Designing a nanobody against a DNA-binding protein

A phenylalanine near the end of the target's chain offers a broad, greasy ring, one helical turn from a tyrosine. The target is a DNA-binding protein, and the binder is a 115-residue nanobody. Everything said here about structures and binding comes from computational prediction, not measurement.

Target: MSEILTPKEVQKKYDWSYMTWYRKREECLVSPYKDAIVMESQRRCHVKAKRFEEFLEWKSQQIYNEQFGLV

Starting nanobody: EVQLVESGGGLVQTGDSLRLSCAASGSTSYRFFAAWFRQAPGKQRELVARVNIGGTAAYADFAKVRFTISRDTAKQTVYLQMSSLRPEDTAVYYCAVIVNEDLYWGQGTQVTVSS

Predicted structure:
Amino acid sequence: MSEILTPKEVQKKYDWSYMTWYRKREECLVSPYKDAIVMESQRRCHVKAKRFEEFLEWKSQQIYNEQFGLV
Amino acid sequence: EVQLVESGGGLVQTGDSLRLSCAASGSTSYRFFAAWFRQAPGKQRELVARVNIGGTAAYADFAKVRFTISRDTAKQTVYLQMSSLRPEDTAVYYCAVIVNEDLYWGQGTQVTVSS
């Protein structure tokens, strides 16, 4: 069972500006987790909350590997 | 938005122990990755220890025996326990965390180890 969020609800959940949300949305849409974003029309979407959280963790793991790498 | 506050640094003697803390504030219900870095004057910043989102830790070679990274997810706090401190451990120690794709840095806490 997954909660469905609007873009404004996502922004409130993560304390993001519109621009931050838009950038993260665009990154998600070109990722293996693109199904987290369901387009209802050209301007409207809804977000599968659990799947989007998985995207954020997946991307965060990549940053961890890149920025916190051991030599 | 996450803000990190490091504490626990100070002046200690060779052989002493010290625990650094890094407390996250703001929206606090996050799963996070964390690390401690250090930077001595005139040197490049270097990784000391890291912990992934599942809690698995790893260490730089110089830290493997003497330092332990840990975290308390309920308190949103990351620790670095340092033991058997040596003058070459003198540096500013920085915590870093990754939350929801964003990387945050603390302001740094000075550790000075005298002979």

Numbering is sequential along each chain and follows no antibody scheme. The two rings are target Phe68 and Tyr64, approached by the nanobody's framework and its binding loops, CDR1, CDR2 and CDR3. Each candidate carries substitutions in the nanobody and is compared with the working design, the best so far.

Candidate 1. Asn100Leu, in CDR3, is predicted to weaken binding. Leucine rests against target Tyr14 and Leu56 just as asparagine does. A hydrophobic side chain might seem to suit those neighbors, and the contacts do not explain the setback. Asn100 stays.

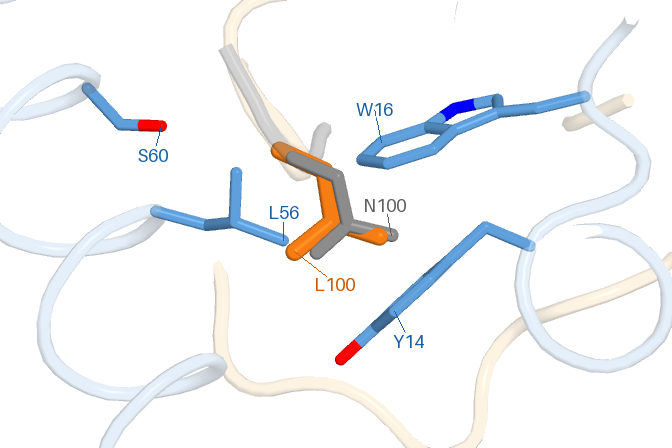
Asn100Leu near target Tyr14, Trp16, Leu56 and Ser60, with the old side chain gray, the new one orange and target residues blue. The close-ups each come from a single predicted structure, whose polar contacts are dashed; the text follows the consensus of the predictions, so the two can differ.

Candidate 2. With Ile53Arg in CDR2 and Ile98Ser in CDR3, the nanobody is far less likely to bind, by the model, and has no reliable placement. Ile53 leans on target Glu57, while Ile98 lies against target Ser60, Ile63, Tyr64 and Phe68. Small, polar serine would cover that surface poorly, but neither substitution can be blamed alone. Both are dropped.

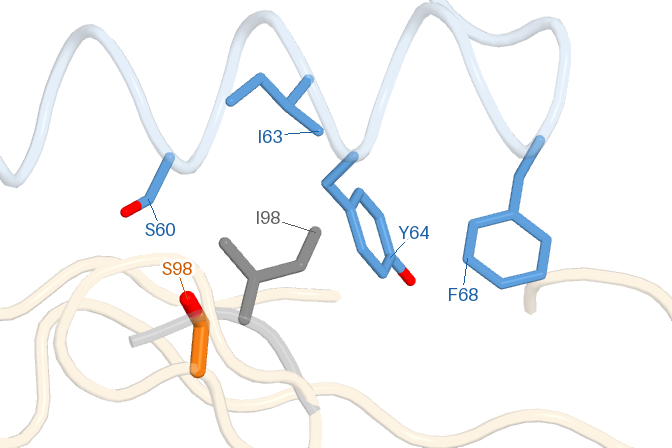
Ile98Ser with target Ser60, Ile63, Tyr64 and Phe68.

Candidate 3. Arg31His, in CDR1, is inferior by the score. Arginine forms a salt bridge with target Glu57, whereas the shorter, mostly neutral histidine makes no lasting contact. A new backbone hydrogen bond between nanobody Asn100 and target Lys24 apparently cannot compensate. Arg31 stays.

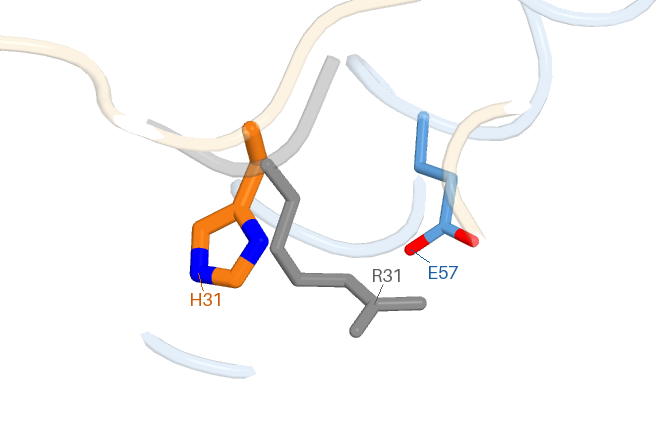
Arg31His with target Glu57.

Candidate 4. Phe33Leu in CDR1, together with Ile98Phe, is predicted to weaken binding greatly, leaving the complex uncertain. The original residues both touch target Ser60 and Tyr64, and Phe33 also covers target Gln61. The pair removes one ring and adds another on the same helix, so their effects cannot be separated. It is set aside.

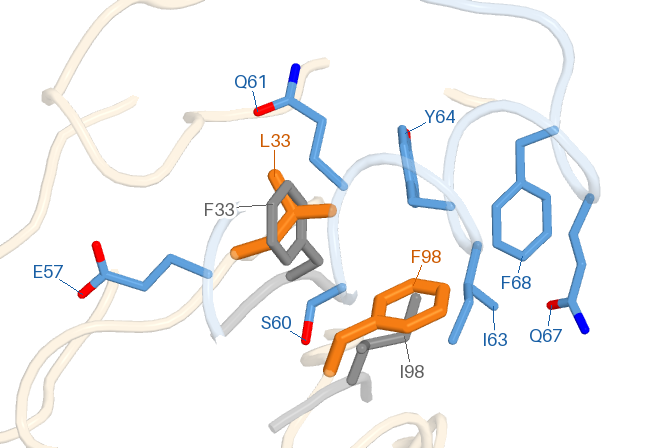
Phe33Leu and Ile98Phe along the target helix from Glu57 to Phe68.

Candidate 5. Val51Arg, in CDR2, is far inferior by the score and yields no dependable complex. Valine only grazes target Tyr64, so lost contact explains little. This position usually faces a nanobody's core, where a long, charged side chain could disturb the loop. Val51 stays.

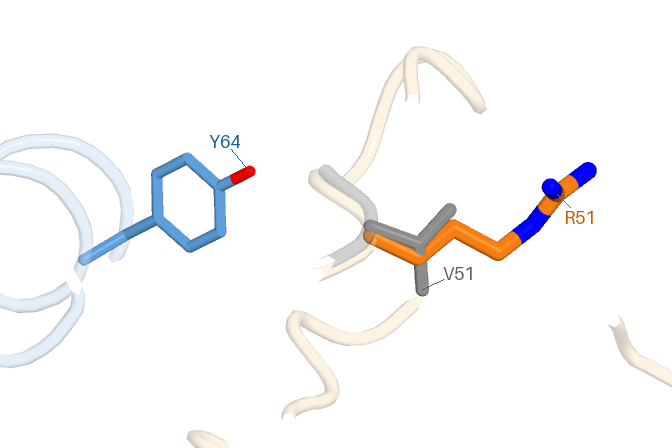
Val51Arg, overlaid on the earlier pose, with target Tyr64.

Candidate 6. Ala35Leu, in CDR1, makes the nanobody much less likely to bind, by the model, with no clear docking position. Alanine's methyl group sits against target Phe68. Leucine probably takes up space that the ring needs, so Ala35 is retained.

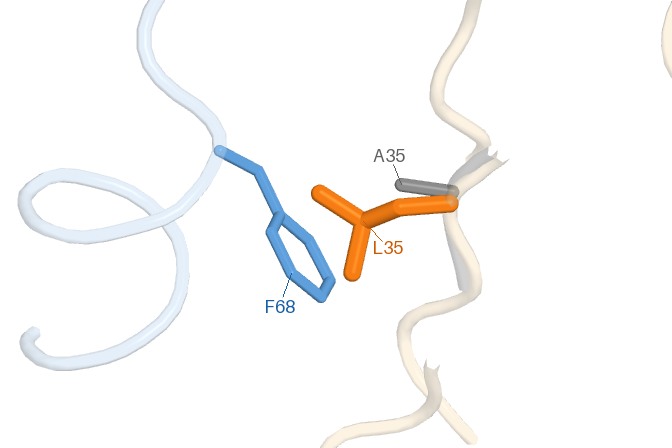
Ala35Leu, overlaid on the earlier pose, with target Phe68.

Candidate 7. Ala34Pro, also in CDR1, is predicted to weaken binding sharply, and no trustworthy pose emerges. Alanine merely brushes target Tyr64 and Phe68. Proline restricts the backbone and lacks an amide hydrogen, so it may distort the strand carrying nanobody Phe33 and Ala35. It is rejected.

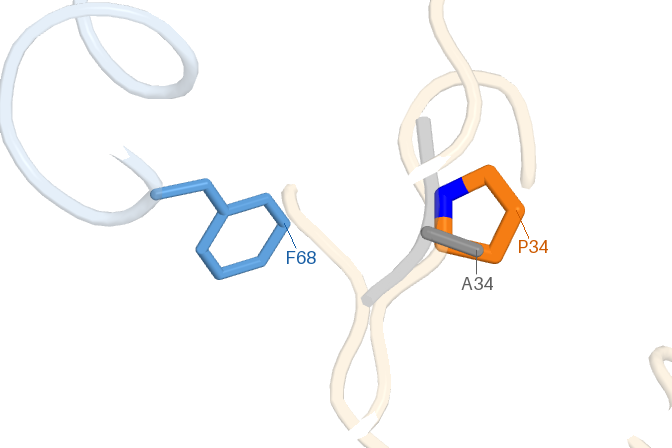
Ala34Pro, overlaid on the earlier pose, with target Phe68.

Candidate 8. Arg50Tyr, in CDR2, proves far inferior by the score, without a settled pose. Arginine lies along target Tyr64, Phe68 and Leu70, hydrogen bonding to Tyr64 and the Phe68 backbone. A rigid ring probably cannot reproduce that flexible reach and may crowd the site. Arg50 stays.

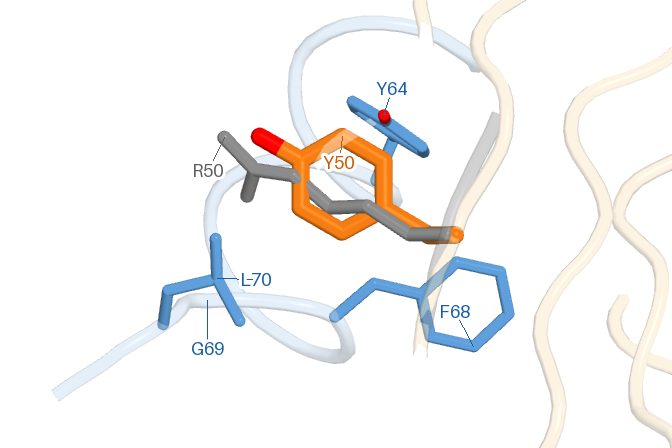
Arg50Tyr, overlaid on the earlier pose, with target Tyr64, Phe68, Gly69 and Leu70.

Candidate 9. Ile98Leu leaves the nanobody far less likely to bind, by the model, and its position unresolved. Isoleucine fits against target Ser60, Ile63, Tyr64 and Phe68. Leucine has the same atoms, differently branched, which suggests that shape matters here as well as hydrophobicity. The substitution is discarded.

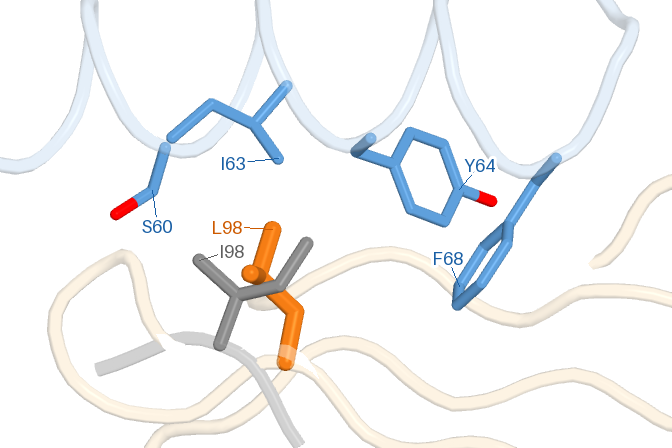
Ile98Leu with target Ser60, Ile63, Tyr64 and Phe68.

Candidate 10. Arg31Ile is predicted to weaken binding. The salt bridge to target Glu57 disappears, isoleucine finds no stable partner, and the nanobody shifts. Its Tyr30, Phe32 and Asn52 now meet target Tyr14, Trp16 and Glu57, respectively, but Phe33 leaves target Ser60 and Gln61, and Ala35 leaves target Phe68. As with histidine, the missing charge seems costly, and Arg31 stays.

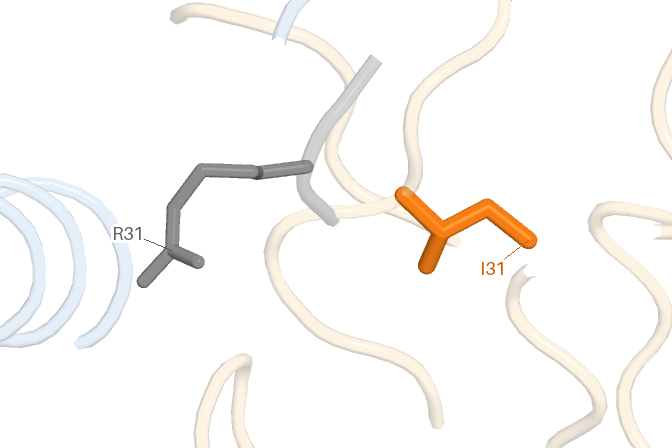
Arg31Ile, with the old binder overlaid on the new pose and no target residue close enough to draw.

Candidate 11. Asp102Ser, in CDR3, comes out inferior by the score. Aspartate pairs with the positive charge of target Lys24, while neutral serine only skims target Ile63. Nanobody Asn52 also loses its backbone hydrogen bond with target Tyr64. The charge pair appears useful, and Asp102 stays.

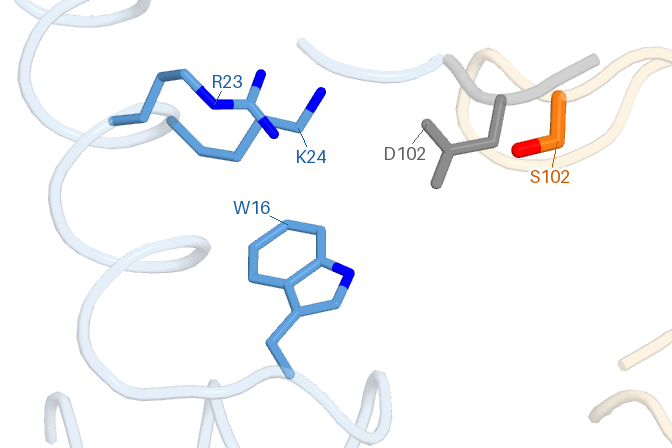
Asp102Ser near target Trp16, Arg23 and Lys24.

Candidate 12. With Arg50Val, the nanobody is less likely to bind, by the model. Valine still touches target Tyr64 but loses arginine's hydrogen bonds and its reach to target Phe68 and Leu70, probably because it is short and nonpolar. Nanobody Asn52 also releases Tyr64, although Asn100 gains a backbone hydrogen bond with target Lys24. Arg50 is kept.

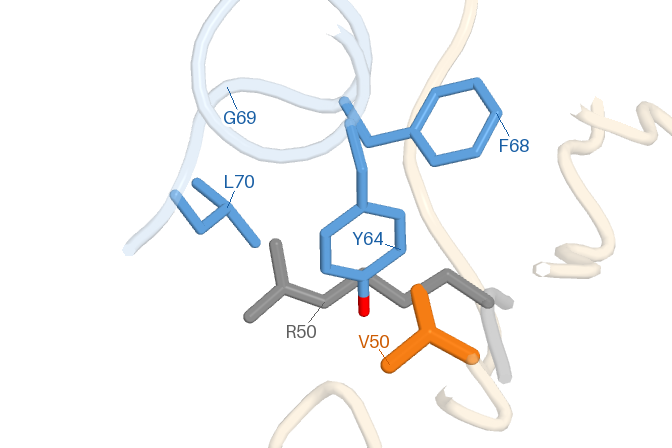
Arg50Val with target Tyr64, Phe68, Gly69 and Leu70.

Candidate 13. Asn52Asp in CDR2 and Leu103Gln in CDR3 are together predicted to strengthen binding. Aspartate preserves asparagine's packing and backbone hydrogen bond with target Tyr64. Glutamine keeps leucine's contact with target Phe68 but not Gln67, and nanobody Arg50 loses target Leu70. These contacts do not explain the gain, and neither substitution can claim it alone. Both enter the working design.

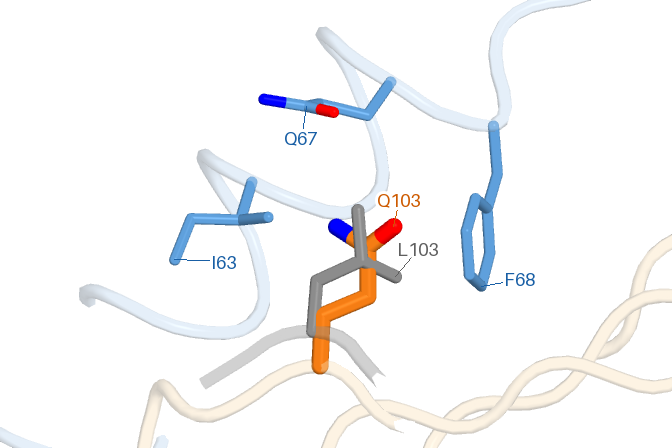
Leu103Gln with target Ile63, Gln67 and Phe68.

Candidate 14. Phe33Glu is far inferior by the score, and the model cannot place it reliably. The ring normally covers target Ser60, Gln61 and Tyr64. Glutamate probably gives up that packing while bringing a negative charge near target Glu57. Phe33 stays.

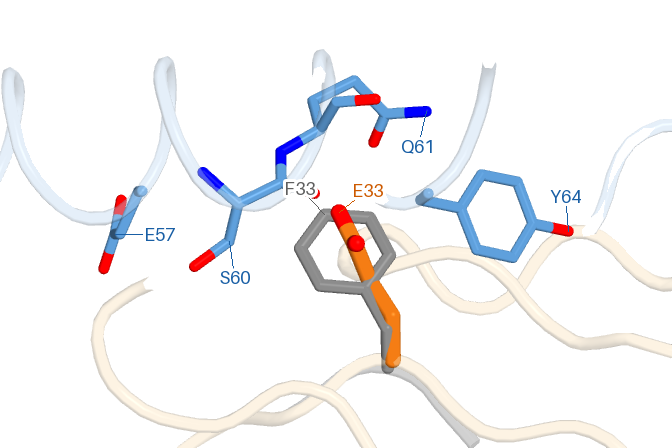
Phe33Glu with target Glu57, Ser60, Gln61 and Tyr64.

Candidate 15. Glu101Gly, in CDR3, makes the nanobody more likely to bind, by the model. Glutamate forms a salt bridge with target Lys24 and touches target Lys59 and Ile63, but sits near the like charge of target Glu27. Glycine keeps the backbone hydrogen bond to target Ser60 and adds one to Lys24. Nanobody Thr28 and Arg50 now touch target Tyr14 and Leu70, respectively, and Asp102 gains a salt bridge with target Arg23. Less repulsion and a more pliable loop plausibly outweigh the lost contacts. Gly101 is carried forward.

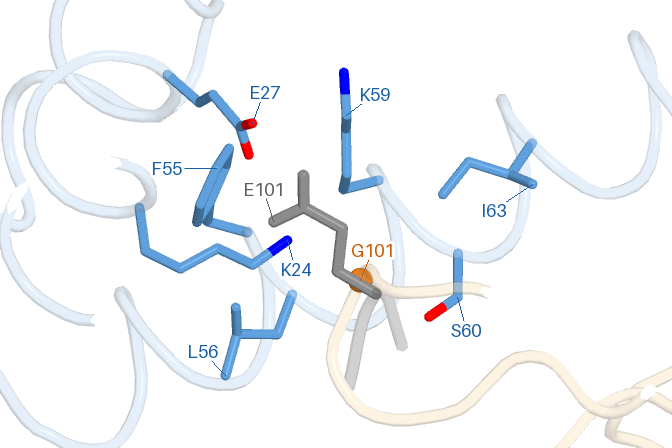
Glu101Gly with target Lys24, Glu27, Lys59, Ser60 and Ile63.

Candidate 16. Thr28Gln, in CDR1, is about level by the score. Threonine touches target Tyr14, whereas glutamine makes no persistent contact, so this interaction seems to contribute little. The working design keeps Thr28.

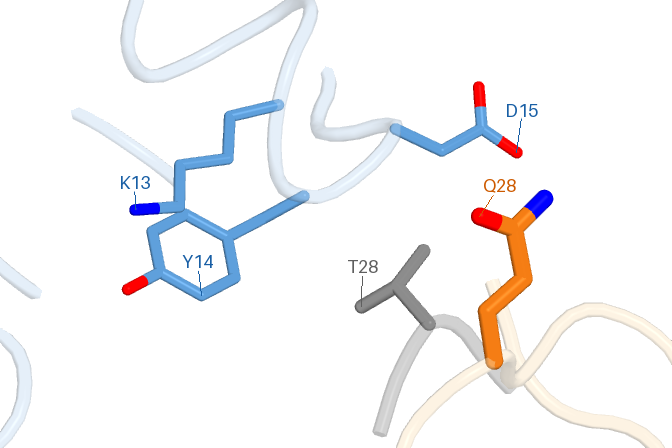
Thr28Gln near target Lys13, Tyr14 and Asp15.

Candidate 17. Ile98Phe is predicted to strengthen binding, and is adopted. The ring keeps target Ile63, Tyr64 and Phe68 and trades Ser60 for Gln67, its flat face plausibly suiting the aromatic neighbors. Framework Glu1 gains backbone hydrogen bonding with target Asp15, and framework Phe37 reaches Gln67. Nanobody Leu47 loses target Leu70, while Ala96 loses its contact with Phe68 and Arg50 its hydrogen bond to that residue's backbone. The contrast with candidate 4 may implicate Phe33Leu there, though the working design has also changed since.

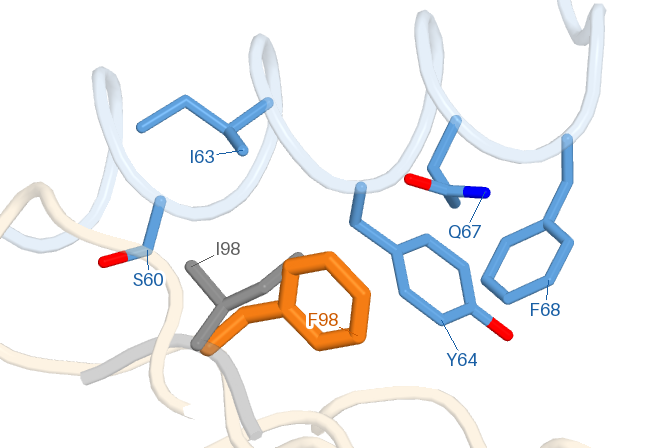
Ile98Phe with target Ser60, Ile63, Tyr64, Gln67 and Phe68.

The best design overall combines Asn52Asp, Ile98Phe, Glu101Gly and Leu103Gln. It is far superior to the starting nanobody by the score, and its interface is predicted with confidence.

Final nanobody: EVQLVESGGGLVQTGDSLRLSCAASGSTSYRFFAAWFRQAPGKQRELVARVDIGGTAAYADFAKVRFTISRDTAKQTVYLQMSSLRPEDTAVYYCAVFVNGDQYWGQGTQVTVSS

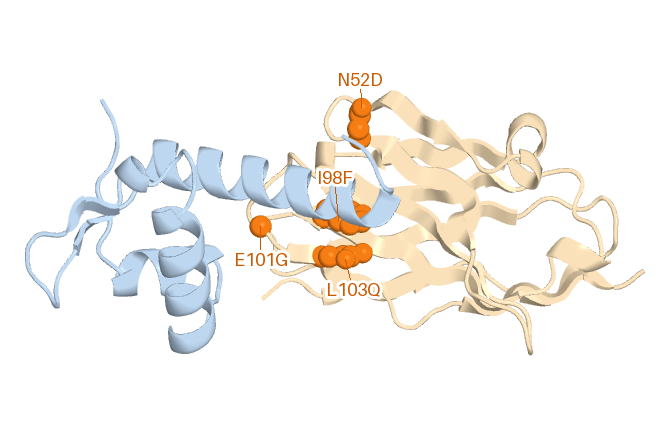
The final complex, with the target pale blue, the nanobody pale orange and side chains that differ from the start as orange spheres.

The predictions favor a binder that encloses target Tyr64 and Phe68. That means aromatic rings at nanobody positions 33 and 98, a small alanine at 35, and a long hydrogen-bonding arginine at 50, supported by framework Phe37 and Leu47. Around this center they favor complementary charges, with nanobody Arg31 facing target Glu57 and nanobody Asp102 facing target Lys24. Glycine suits position 101, where the backbone supplies the hydrogen bonds. Asp52 and Gln103 are favored as a pair, and Gln103 ends up hydrogen bonding to target Gln67.

The predictions discourage removing either charge pair, or placing acidic side chains at nanobody positions 33 and 101. They also disfavor extra bulk at 35, proline at 34, arginine at 51, and tyrosine or valine at 50. Leucine fares poorly at both 98 and 100, so a hydrophobic neighborhood alone is not enough reason to choose it.